The starting design is a 94-residue helical minibinder that rests its third and fourth helices against an S24 family peptidase from an unclassified Nonomuraea. All structures and effects described here come from prediction, and real binding may differ.

Target sequence: MRVRVEGDSMRPGLLPGDWLLVRRSVPIRPGDVVVARLPGDPSRLIVKRAAWQGEDGWWLESDNQRASGRRDSWDFGPVTDVVGRVVLRYWPPRCHSPRRHSSRGHSPRRRAR

Starting design: SPEAEFLRLLARAVGRFSPEDREAFLEAWNELSPEDRERLVRQAVNVAQYVRSEEMAEYFARRFFRKLGLEPSEEAVKEMAEVFKGMKAYLAAQ

Here is the predicted structure of the unmutated complex.
Amino acid sequence: MRVRVEGDSMRPGLLPGDWLLVRRSVPIRPGDVVVARLPGDPSRLIVKRAAWQGEDGWWLESDNQRASGRRDSWDFGPVTDVVGRVVLRYWPPRCHSPRRHSSRGHSPRRRAR
Amino acid sequence: SPEAEFLRLLARAVGRFSPEDREAFLEAWNELSPEDRERLVRQAVNVAQYVRSEEMAEYFARRFFRKLGLEPSEEAVKEMAEVFKGMKAYLAAQ
Repeated sequence: MRVRVEGDSMRPGLLPGDWLLVRRSVPIRPGDVVVARLPGDPSRLIVKRAAWQGEDGWWLESDNQRASGRRDSWDFGPVTDVVGRVVLRYWPPRCHSPRRHSSRGHSPRRRAR
Repeated sequence: SPEAEFLRLLARAVGRFSPEDREAFLEAWNELSPEDRERLVRQAVNVAQYVRSEEMAEYFARRFFRKLGLEPSEEAVKEMAEVFKGMKAYLAAQ
């Protein structure tokens, strides 16, 4: 299963536009990044970090504590409908610090602040 | 209301913090916009219903402080954990 990241809730590790490979029907462990269906709107997928599993499902949290409008288990409680575990971020390529990547016909910008 | 009860329990806990922890907390709290305070209170009320152990109450307490950008003493964590346990009891009685 392939999923594109939207929004800033998993910054800095996952950025908007990142493509993820998701393995379905596998054991989830604390610390895994997972894809789940949004409680109350199962047509929507969310990407969160699995913090712990309780009696009522997985406690899922955003990595980005600064994201405005962030929605995770602090807002909707534990989640039962976990689709799978993110096993790879495979696109786009990341540049190591010595140089910029300018492939794919865009002008990269460094983030301020 | 549940939000008013959380604020009442919070105020009591803050009164029990060390002077250093209380000053840091009040500074962080007063720097929030009214909208951000309301959101944080709403989130805290919501998570209290899932407290099932002392460990969970302390987890939520540490995360609550972290949302304010604070690294509190263990004593302040225990006082805040009492807020989440008290809030859970309040919600269960409604």

The site centres on the target's Trp52 and Trp59, both in strands, and Trp74, in a short helix. The binder covers these rings with Val47, Tyr50, Met56, Tyr59 and Phe60. Around them lie acidic target residues: Asp75 meets the binder's Gln43, Glu61 meets its Arg63, and Glu55 and Asp56 meet its Arg52.

Each step alters the best design so far, and its substitutions are carried forward only if they improve on it.

## Step 1: binder positions 39, 44 and 56

Arginine 39 goes to proline, alanine 44 to glutamate and methionine 56 to leucine. The first two only graze the target's Gly69 and Trp74, respectively, while Met56 lies against its Trp52. Predicted binding is greatly diminished, and no reliable pose emerges. Proline may disrupt the third helix and glutamate brings charge to an acidic site, but this step cannot separate the causes.

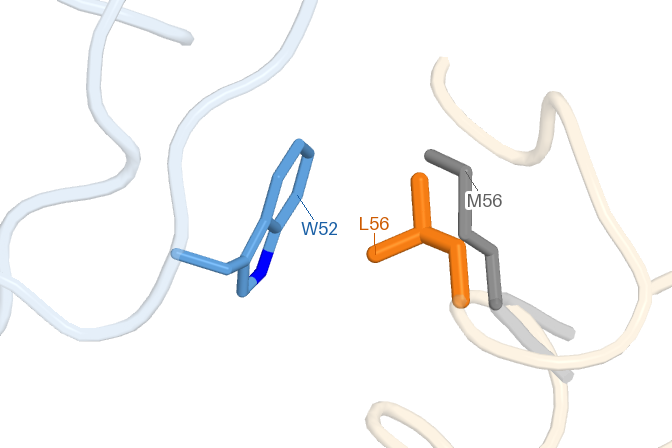
Methionine 56 to leucine beside Trp52, with the old side chain gray, the new one orange and the target's residues blue. Each close-up shows one of several predicted models, with close polar atoms joined by dashes; the text counts only contacts that most of the models share.

## Step 2: binder positions 52, 59 and 67

Arginine 52 goes to leucine, tyrosine 59 to proline and lysine 67 to arginine. On the target, Arg52 pairs with Glu55 and Asp56, Tyr59 touches Trp52 and hydrogen-bonds to Glu61, and Lys67 lies on Trp74. In this variant, predicted recognition is poorer than in the best design so far. Arg67 keeps Trp74 and adds a salt bridge to the target's Asp72, but Leu52 and Pro59 make no lasting contact. Proline within the fourth helix is a plausible culprit.

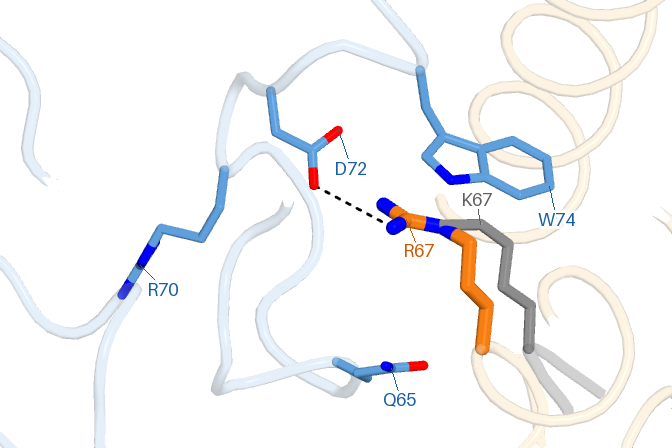
Lysine 67 to arginine, with the target's Gln65, Arg70, Asp72 and Trp74.

## Step 3: binder position 47

Valine 47 to glutamine changes a residue that sits against the target's Trp59 and Trp74. The predicted result is a loss in binding. Glutamine still reaches both rings, but the binder's Phe60 comes off Trp74 and its Asn46 loses a hydrogen bond to that residue's backbone. Although new contacts form elsewhere, a compact nonpolar side chain probably suits this aromatic spot better than a long polar one.

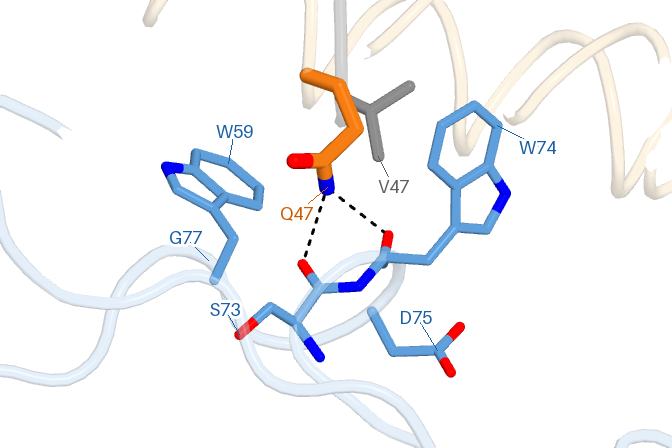
Valine 47 to glutamine, with the target's Trp59, Ser73, Trp74, Asp75 and Gly77.

## Step 4: binder position 52

Arginine 52 to lysine alters the partner of the target's Glu55 and Asp56. The substitution has little effect on predicted binding. Lysine forms the same salt bridges, which suggests that either positive side chain can serve this acidic loop. Arginine stays.

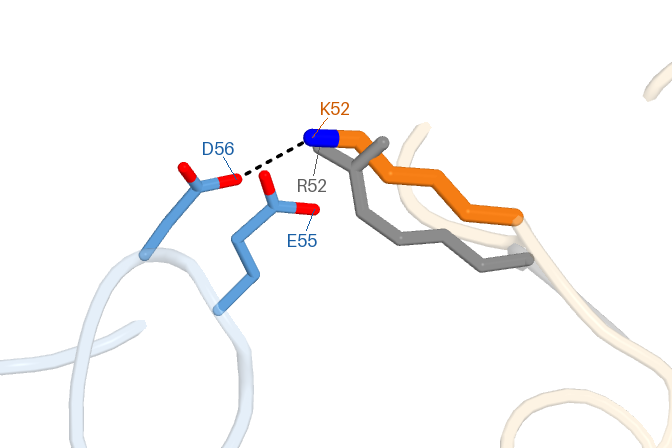
Arginine 52 to lysine, with the target's Glu55 and Asp56.

## Step 5: binder positions 43, 60 and 67

Glutamine 43 goes to phenylalanine, phenylalanine 60 to tryptophan and lysine 67 to methionine. All the original residues touch the target's Trp74; Gln43 also hydrogen-bonds to its Asp75, and Phe60 reaches its Trp52 and Trp59. Together, the substitutions severely compromise predicted affinity, leaving the binder without a dependable placement. Larger rings may crowd Trp74, and phenylalanine cannot hydrogen-bond to Asp75, though no single change can be blamed.

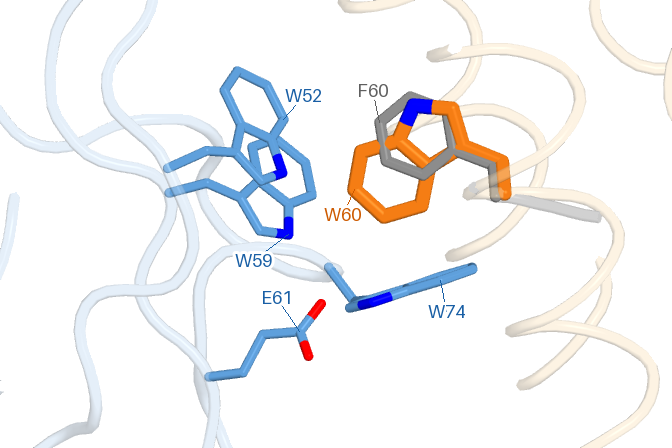
Phenylalanine 60 to tryptophan, with the variant laid onto the earlier design's pose beside the target's Trp52, Trp59, Glu61 and Trp74.

## Step 6: binder positions 39, 52 and 67

Arginine 39 goes to methionine, arginine 52 to alanine and lysine 67 to arginine. On the target, these residues respectively brush Gly69, pair with Glu55 and Asp56, and rest on Trp74. Next to the best design so far, the variant is predicted to bind about equally well. Met39 and Ala52 hold no steady contact. Arg67 keeps the target's Trp74 and pairs with its Asp72, though near the like charge of its Arg70. The new salt bridge may offset those lost.

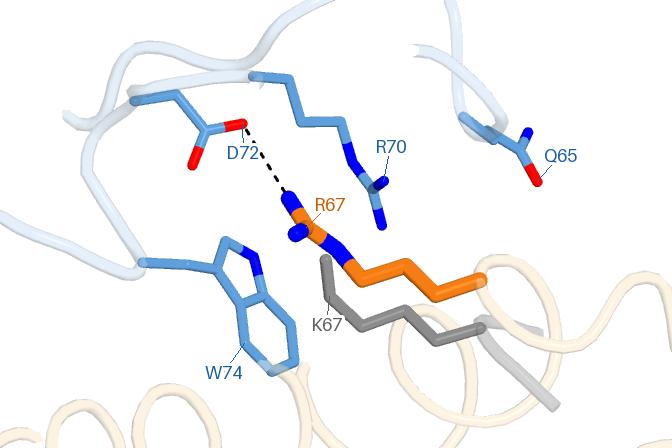
Lysine 67 to arginine, shown with the target's Gln65, Arg70, Asp72 and Trp74.

## Step 7: binder positions 43, 44 and 50

Here glutamine 43 to asparagine, alanine 44 to aspartate and tyrosine 50 to tryptophan are examined. On the target, Gln43 meets Trp74 and Asp75, Ala44 skims Trp74, and Tyr50 covers Trp59, Gly77 and Pro78. Predicted binding falls sharply, and the pose becomes uncertain. Asparagine may be too short to reach Asp75, aspartate may be repelled by the acidic surface, or tryptophan may be too bulky.

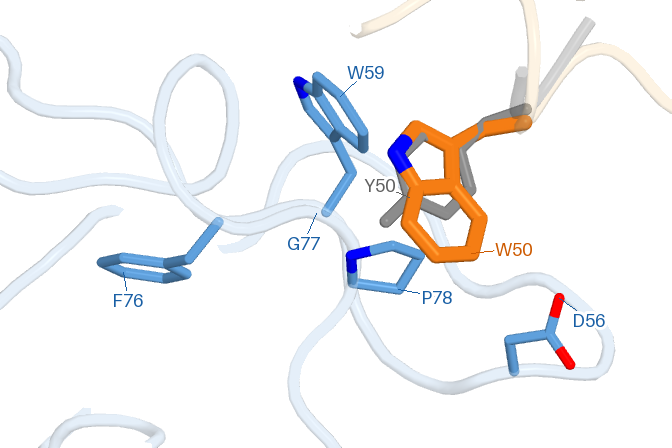
Tyrosine 50 to tryptophan, with the target's Asp56, Trp59, Phe76, Gly77 and Pro78.

## Step 8: binder position 60

Phenylalanine 60 to tyrosine adds a hydroxyl to the ring that touches the target's Trp52, Trp59 and Trp74. Predicted recognition is about equal to that of the best design so far. Tyrosine keeps Trp59 and Trp74 but leaves Trp52, and the binder's Arg52 lets go of the target's Glu55. Retaining a six-membered ring on the remaining tryptophans appears to be enough.

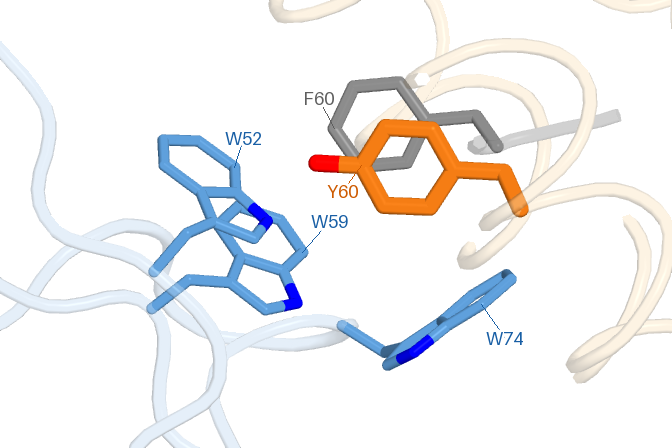
Phenylalanine 60 to tyrosine, with the target's Trp52, Trp59 and Trp74.

## Step 9: binder positions 50, 59 and 63

Tyrosine 50 goes to valine, tyrosine 59 to methionine and arginine 63 to lysine. On the target, Tyr50 covers Trp59, Gly77 and Pro78, Tyr59 meets Trp52 and Glu61, and Arg63 pairs with Glu61 while lying on Trp74. The computed result is a loss in binding. Lys63 preserves the arginine's contacts, but Val50 no longer reaches the target, and Met59 keeps Trp52 without the hydrogen bond to Glu61. Removing the tyrosines is therefore the likelier cause.

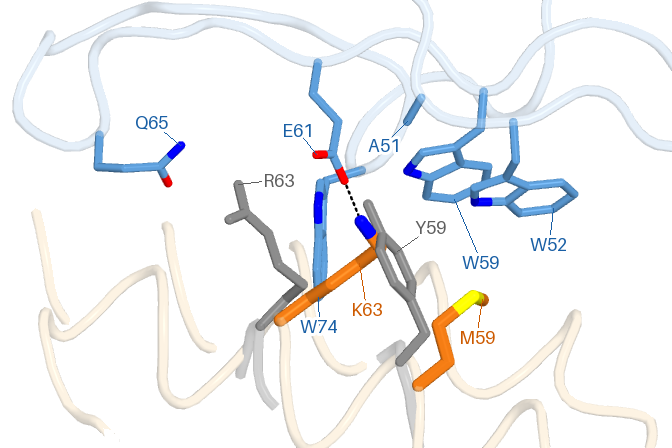
Arginine 63 to lysine and tyrosine 59 to methionine, with the target's Ala51, Trp52, Trp59, Glu61, Gln65 and Trp74.

## Step 10: binder position 44

Alanine 44 to leucine enlarges a residue at the edge of the target's Trp74. It leaves predicted binding essentially unchanged. Leucine also only skims the ring, so the position seems to have room for nonpolar bulk without gaining from it.

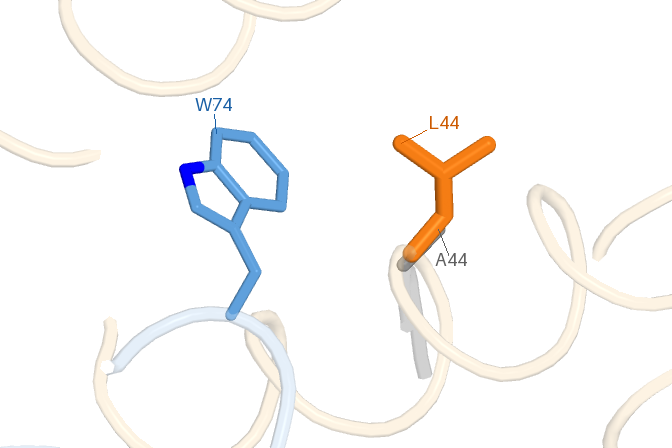
Alanine 44 to leucine beside the target's Trp74.

## Step 11: binder positions 43, 50 and 63

Glutamine 43 goes to glutamate, tyrosine 50 to methionine and arginine 63 to histidine. On the target, the originals respectively hydrogen-bond to Asp75, cover Trp59 and its neighbours, and pair with Glu61. Introduced together, the substitutions give a far weaker predicted affinity and no trustworthy pose. Glutamate would face Asp75 with a like charge, and mostly neutral histidine would pair poorly with Glu61. Either could contribute, as could the missing ring.

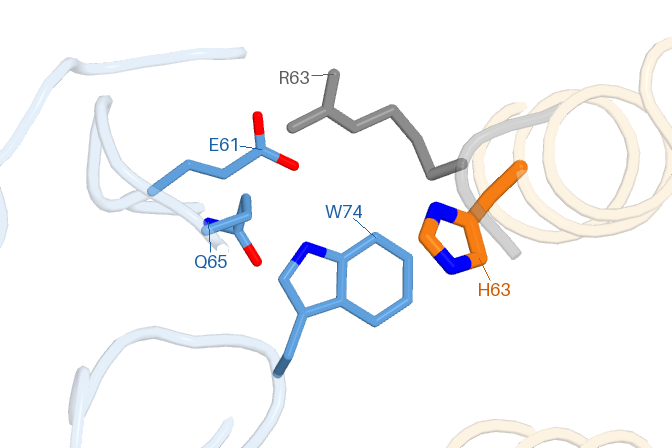
Arginine 63 to histidine, with the target's Glu61, Gln65 and Trp74.

## Step 12: binder position 44

Alanine 44 to glutamate now changes this marginal neighbour of the target's Trp74 on its own. Next to the best design so far, the variant is predicted to bind far worse, with no settled pose. Since leucine fits here, negative charge near Trp74 and the adjacent Asp75 is a likelier problem than size. This substitution could alone account for step 1, and the aspartate of step 7 may act similarly.

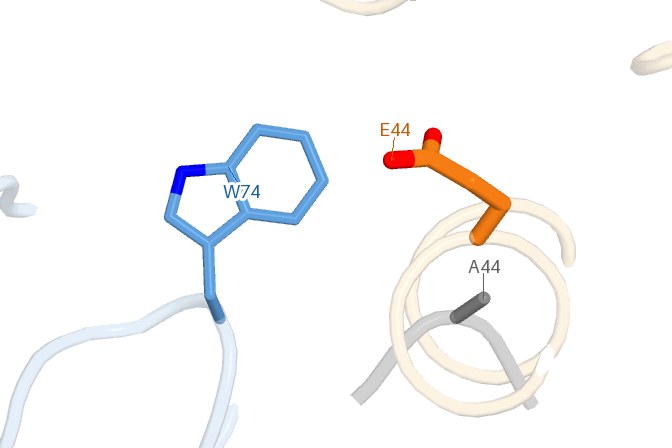
Alanine 44 to glutamate beside the target's Trp74.

## Step 13: binder position 66

Here arginine 66 to alanine is examined, at a residue that leans on the target's Gln65. Predicted binding is enhanced, and Ala66 is carried forward. Alanine still touches Gln65, so the contacts do not explain the gain. Its strong preference for helices may help.

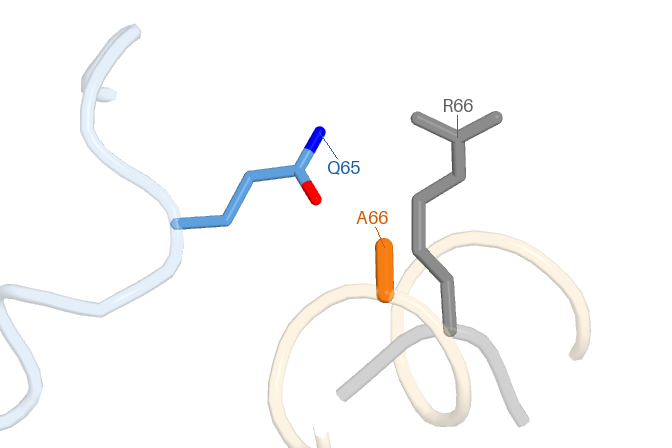
Arginine 66 to alanine beside the target's Gln65.

## Step 14: binder position 43

Glutamine 43 to tryptophan replaces a residue that lies against the target's Trp74 and Asp75 and hydrogen-bonds to the latter. Predicted recognition is much poorer than in the best design so far, and no convincing pose is found. The large ring probably cannot fit while preserving that bond. Every variant that replaces Gln43 has fared this badly, although only this one isolates the position.

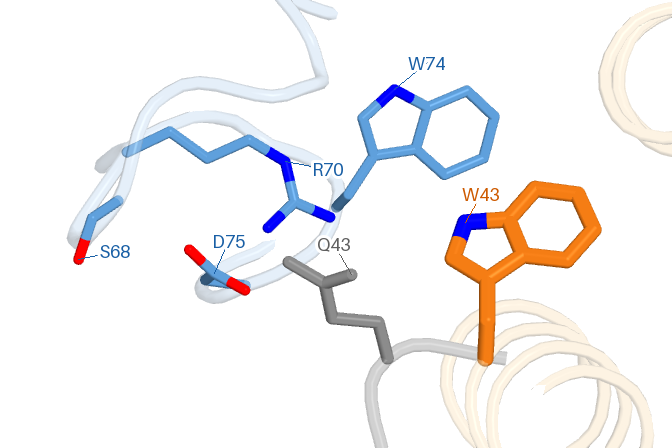
Glutamine 43 to tryptophan, with the target's Ser68, Arg70, Trp74 and Asp75.

## Step 15: binder position 39

Arginine 39 to phenylalanine changes a residue that now just brushes the target's Ser68. The predicted result is a loss in binding. The ring does settle against the target's Arg70, so the contacts offer no clear explanation. Perhaps a ring with no polar group is a poor match for these charged surroundings.

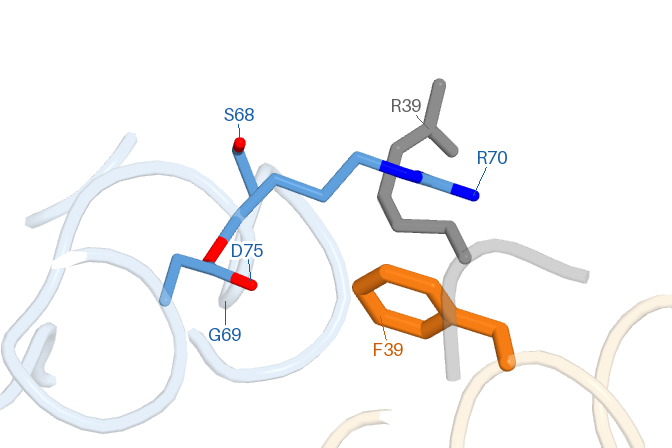
Arginine 39 to phenylalanine, with the target's Ser68, Gly69, Arg70 and Asp75.

## Step 16: binder positions 39, 46 and 84

Arginine 39 goes to tyrosine, asparagine 46 to phenylalanine and phenylalanine 84 to valine. On the target, Arg39 grazes Ser68, Asn46 hydrogen-bonds to the backbone of Trp74 and Asp75, and Phe84, from the binder's fifth helix, touches Trp74. The substitutions greatly improve predicted binding, and all are carried forward.

Tyr39 lies against the target's Arg70 and Asp75 and hydrogen-bonds to Asp75, which phenylalanine could not do. Phe46 spreads across the target from Trp74 to Gly77, while Val84 withdraws from the interface. The binder's Asp36 also gains a salt bridge to the target's Arg70. Broader packing and the new polar contacts plausibly explain the gain, but no substitution can be credited alone.

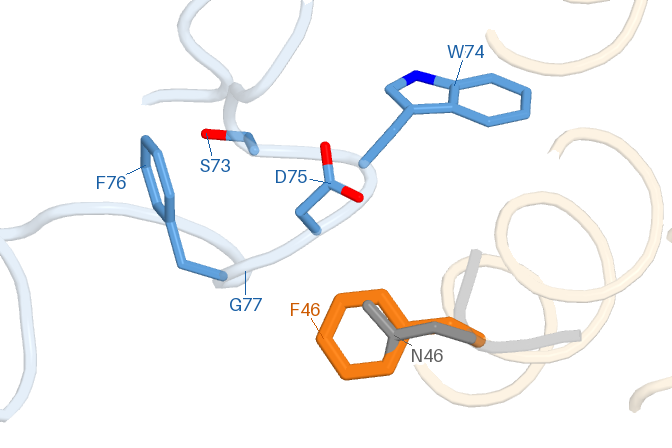
Asparagine 46 to phenylalanine, with the target's Ser73, Trp74, Asp75, Phe76 and Gly77.

## Step 17: binder position 52

Arginine 52 to alanine removes the side chain paired with the target's Glu55 and Asp56. Introduced alone, it compromises predicted affinity. Alanine makes no stable contact and the pose shifts, separating the binder's Asp36, Glu55 and Met56 from the target's Arg70, Trp52 and Trp59, respectively. The salt bridges seem to anchor this pose. The same substitution was tolerated in step 6, perhaps because the design differed or Arg67 compensated.

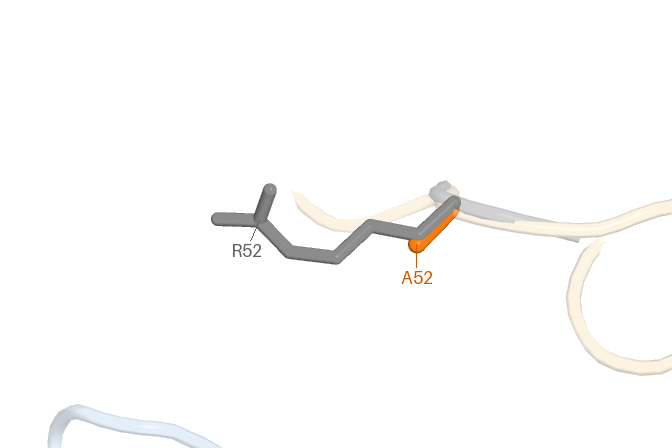
Arginine 52 to alanine, with the old binder laid onto the new pose and no target residue close enough to be drawn.

## Step 18: binder positions 50, 55 and 67

Tyrosine 50 goes to phenylalanine, glutamate 55 to arginine and lysine 67 to glutamine. The original residues respectively cover the target's Trp59 and Pro78, touch its Trp52, and lie on its Trp74 while hydrogen-bonding to its Gln65. Next to the best design so far, the variant is predicted to bind far worse.

Phe50 keeps the tyrosine's packing, but Arg55 loses hold of the target and Gln67 merely brushes its Arg70. The binder's Asp36 and Tyr39 also leave Arg70, and its Gln43 loses the bond to the target's Asp75. The changes at 55 and 67 look more responsible, though neither is isolated.

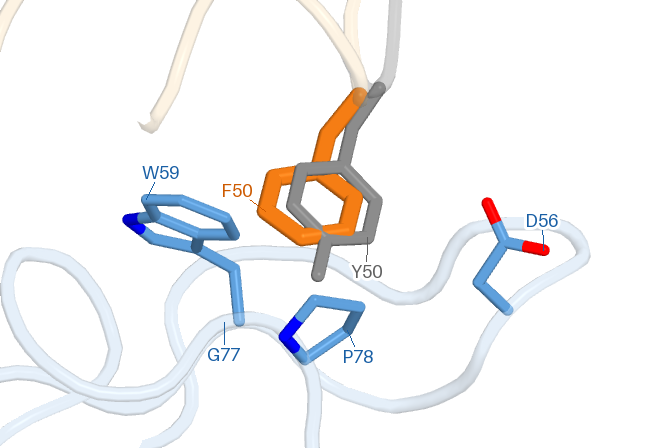
Tyrosine 50 to phenylalanine, with the target's Asp56, Trp59, Gly77 and Pro78.

## The final design and what the target wants

The best design overall comes from step 16 and carries arginine 39 to tyrosine, asparagine 46 to phenylalanine, arginine 66 to alanine and phenylalanine 84 to valine. It is predicted to bind far better than the starting design, with a confidently modelled interface.

Final design: SPEAEFLRLLARAVGRFSPEDREAFLEAWNELSPEDREYLVRQAVFVAQYVRSEEMAEYFARRFFAKLGLEPSEEAVKEMAEVVKGMKAYLAAQ

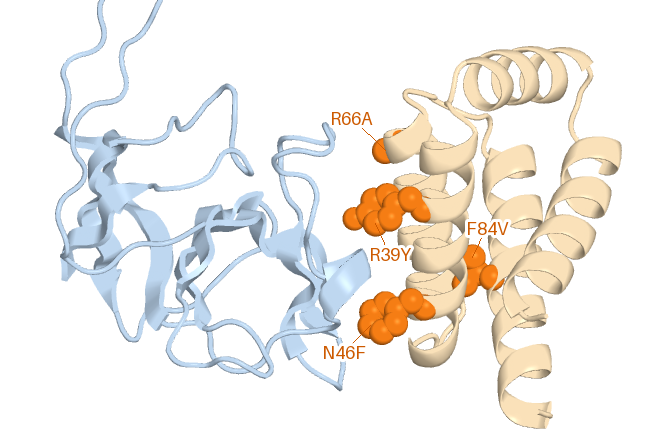
The whole final complex, with the target pale blue, the binder pale orange and the side chains that differ from the start as orange spheres.

The predictions favor nonpolar and aromatic cover for the target's Trp52, Trp59 and Trp74. In the binder, that means a compact valine at 47, phenylalanine or tyrosine at 60, and support from Phe46, Tyr50, Met56, Tyr59 and Phe64.

Around this core, they favor polar partners for the target's charges. The binder's Gln43 and Tyr39 hydrogen-bond to the target's Asp75, and its Asp36 pairs with the target's Arg70. Positive side chains at binder positions 52 and 63 meet the target's Glu55 and Asp56, and its Glu61 and Asp72, respectively. A long basic residue at binder position 67 lies on the target's Trp74, and alanine is preferred to arginine at 66.

The clearest things to avoid in the binder are glutamate at 44, tryptophan at 43, glutamine at 47, phenylalanine at 39 and an uncompensated loss of charge at 52. With less certainty, since they appear only in combinations, the predictions also disfavor other replacements for Gln43 or Tyr50 and proline in either contacting helix.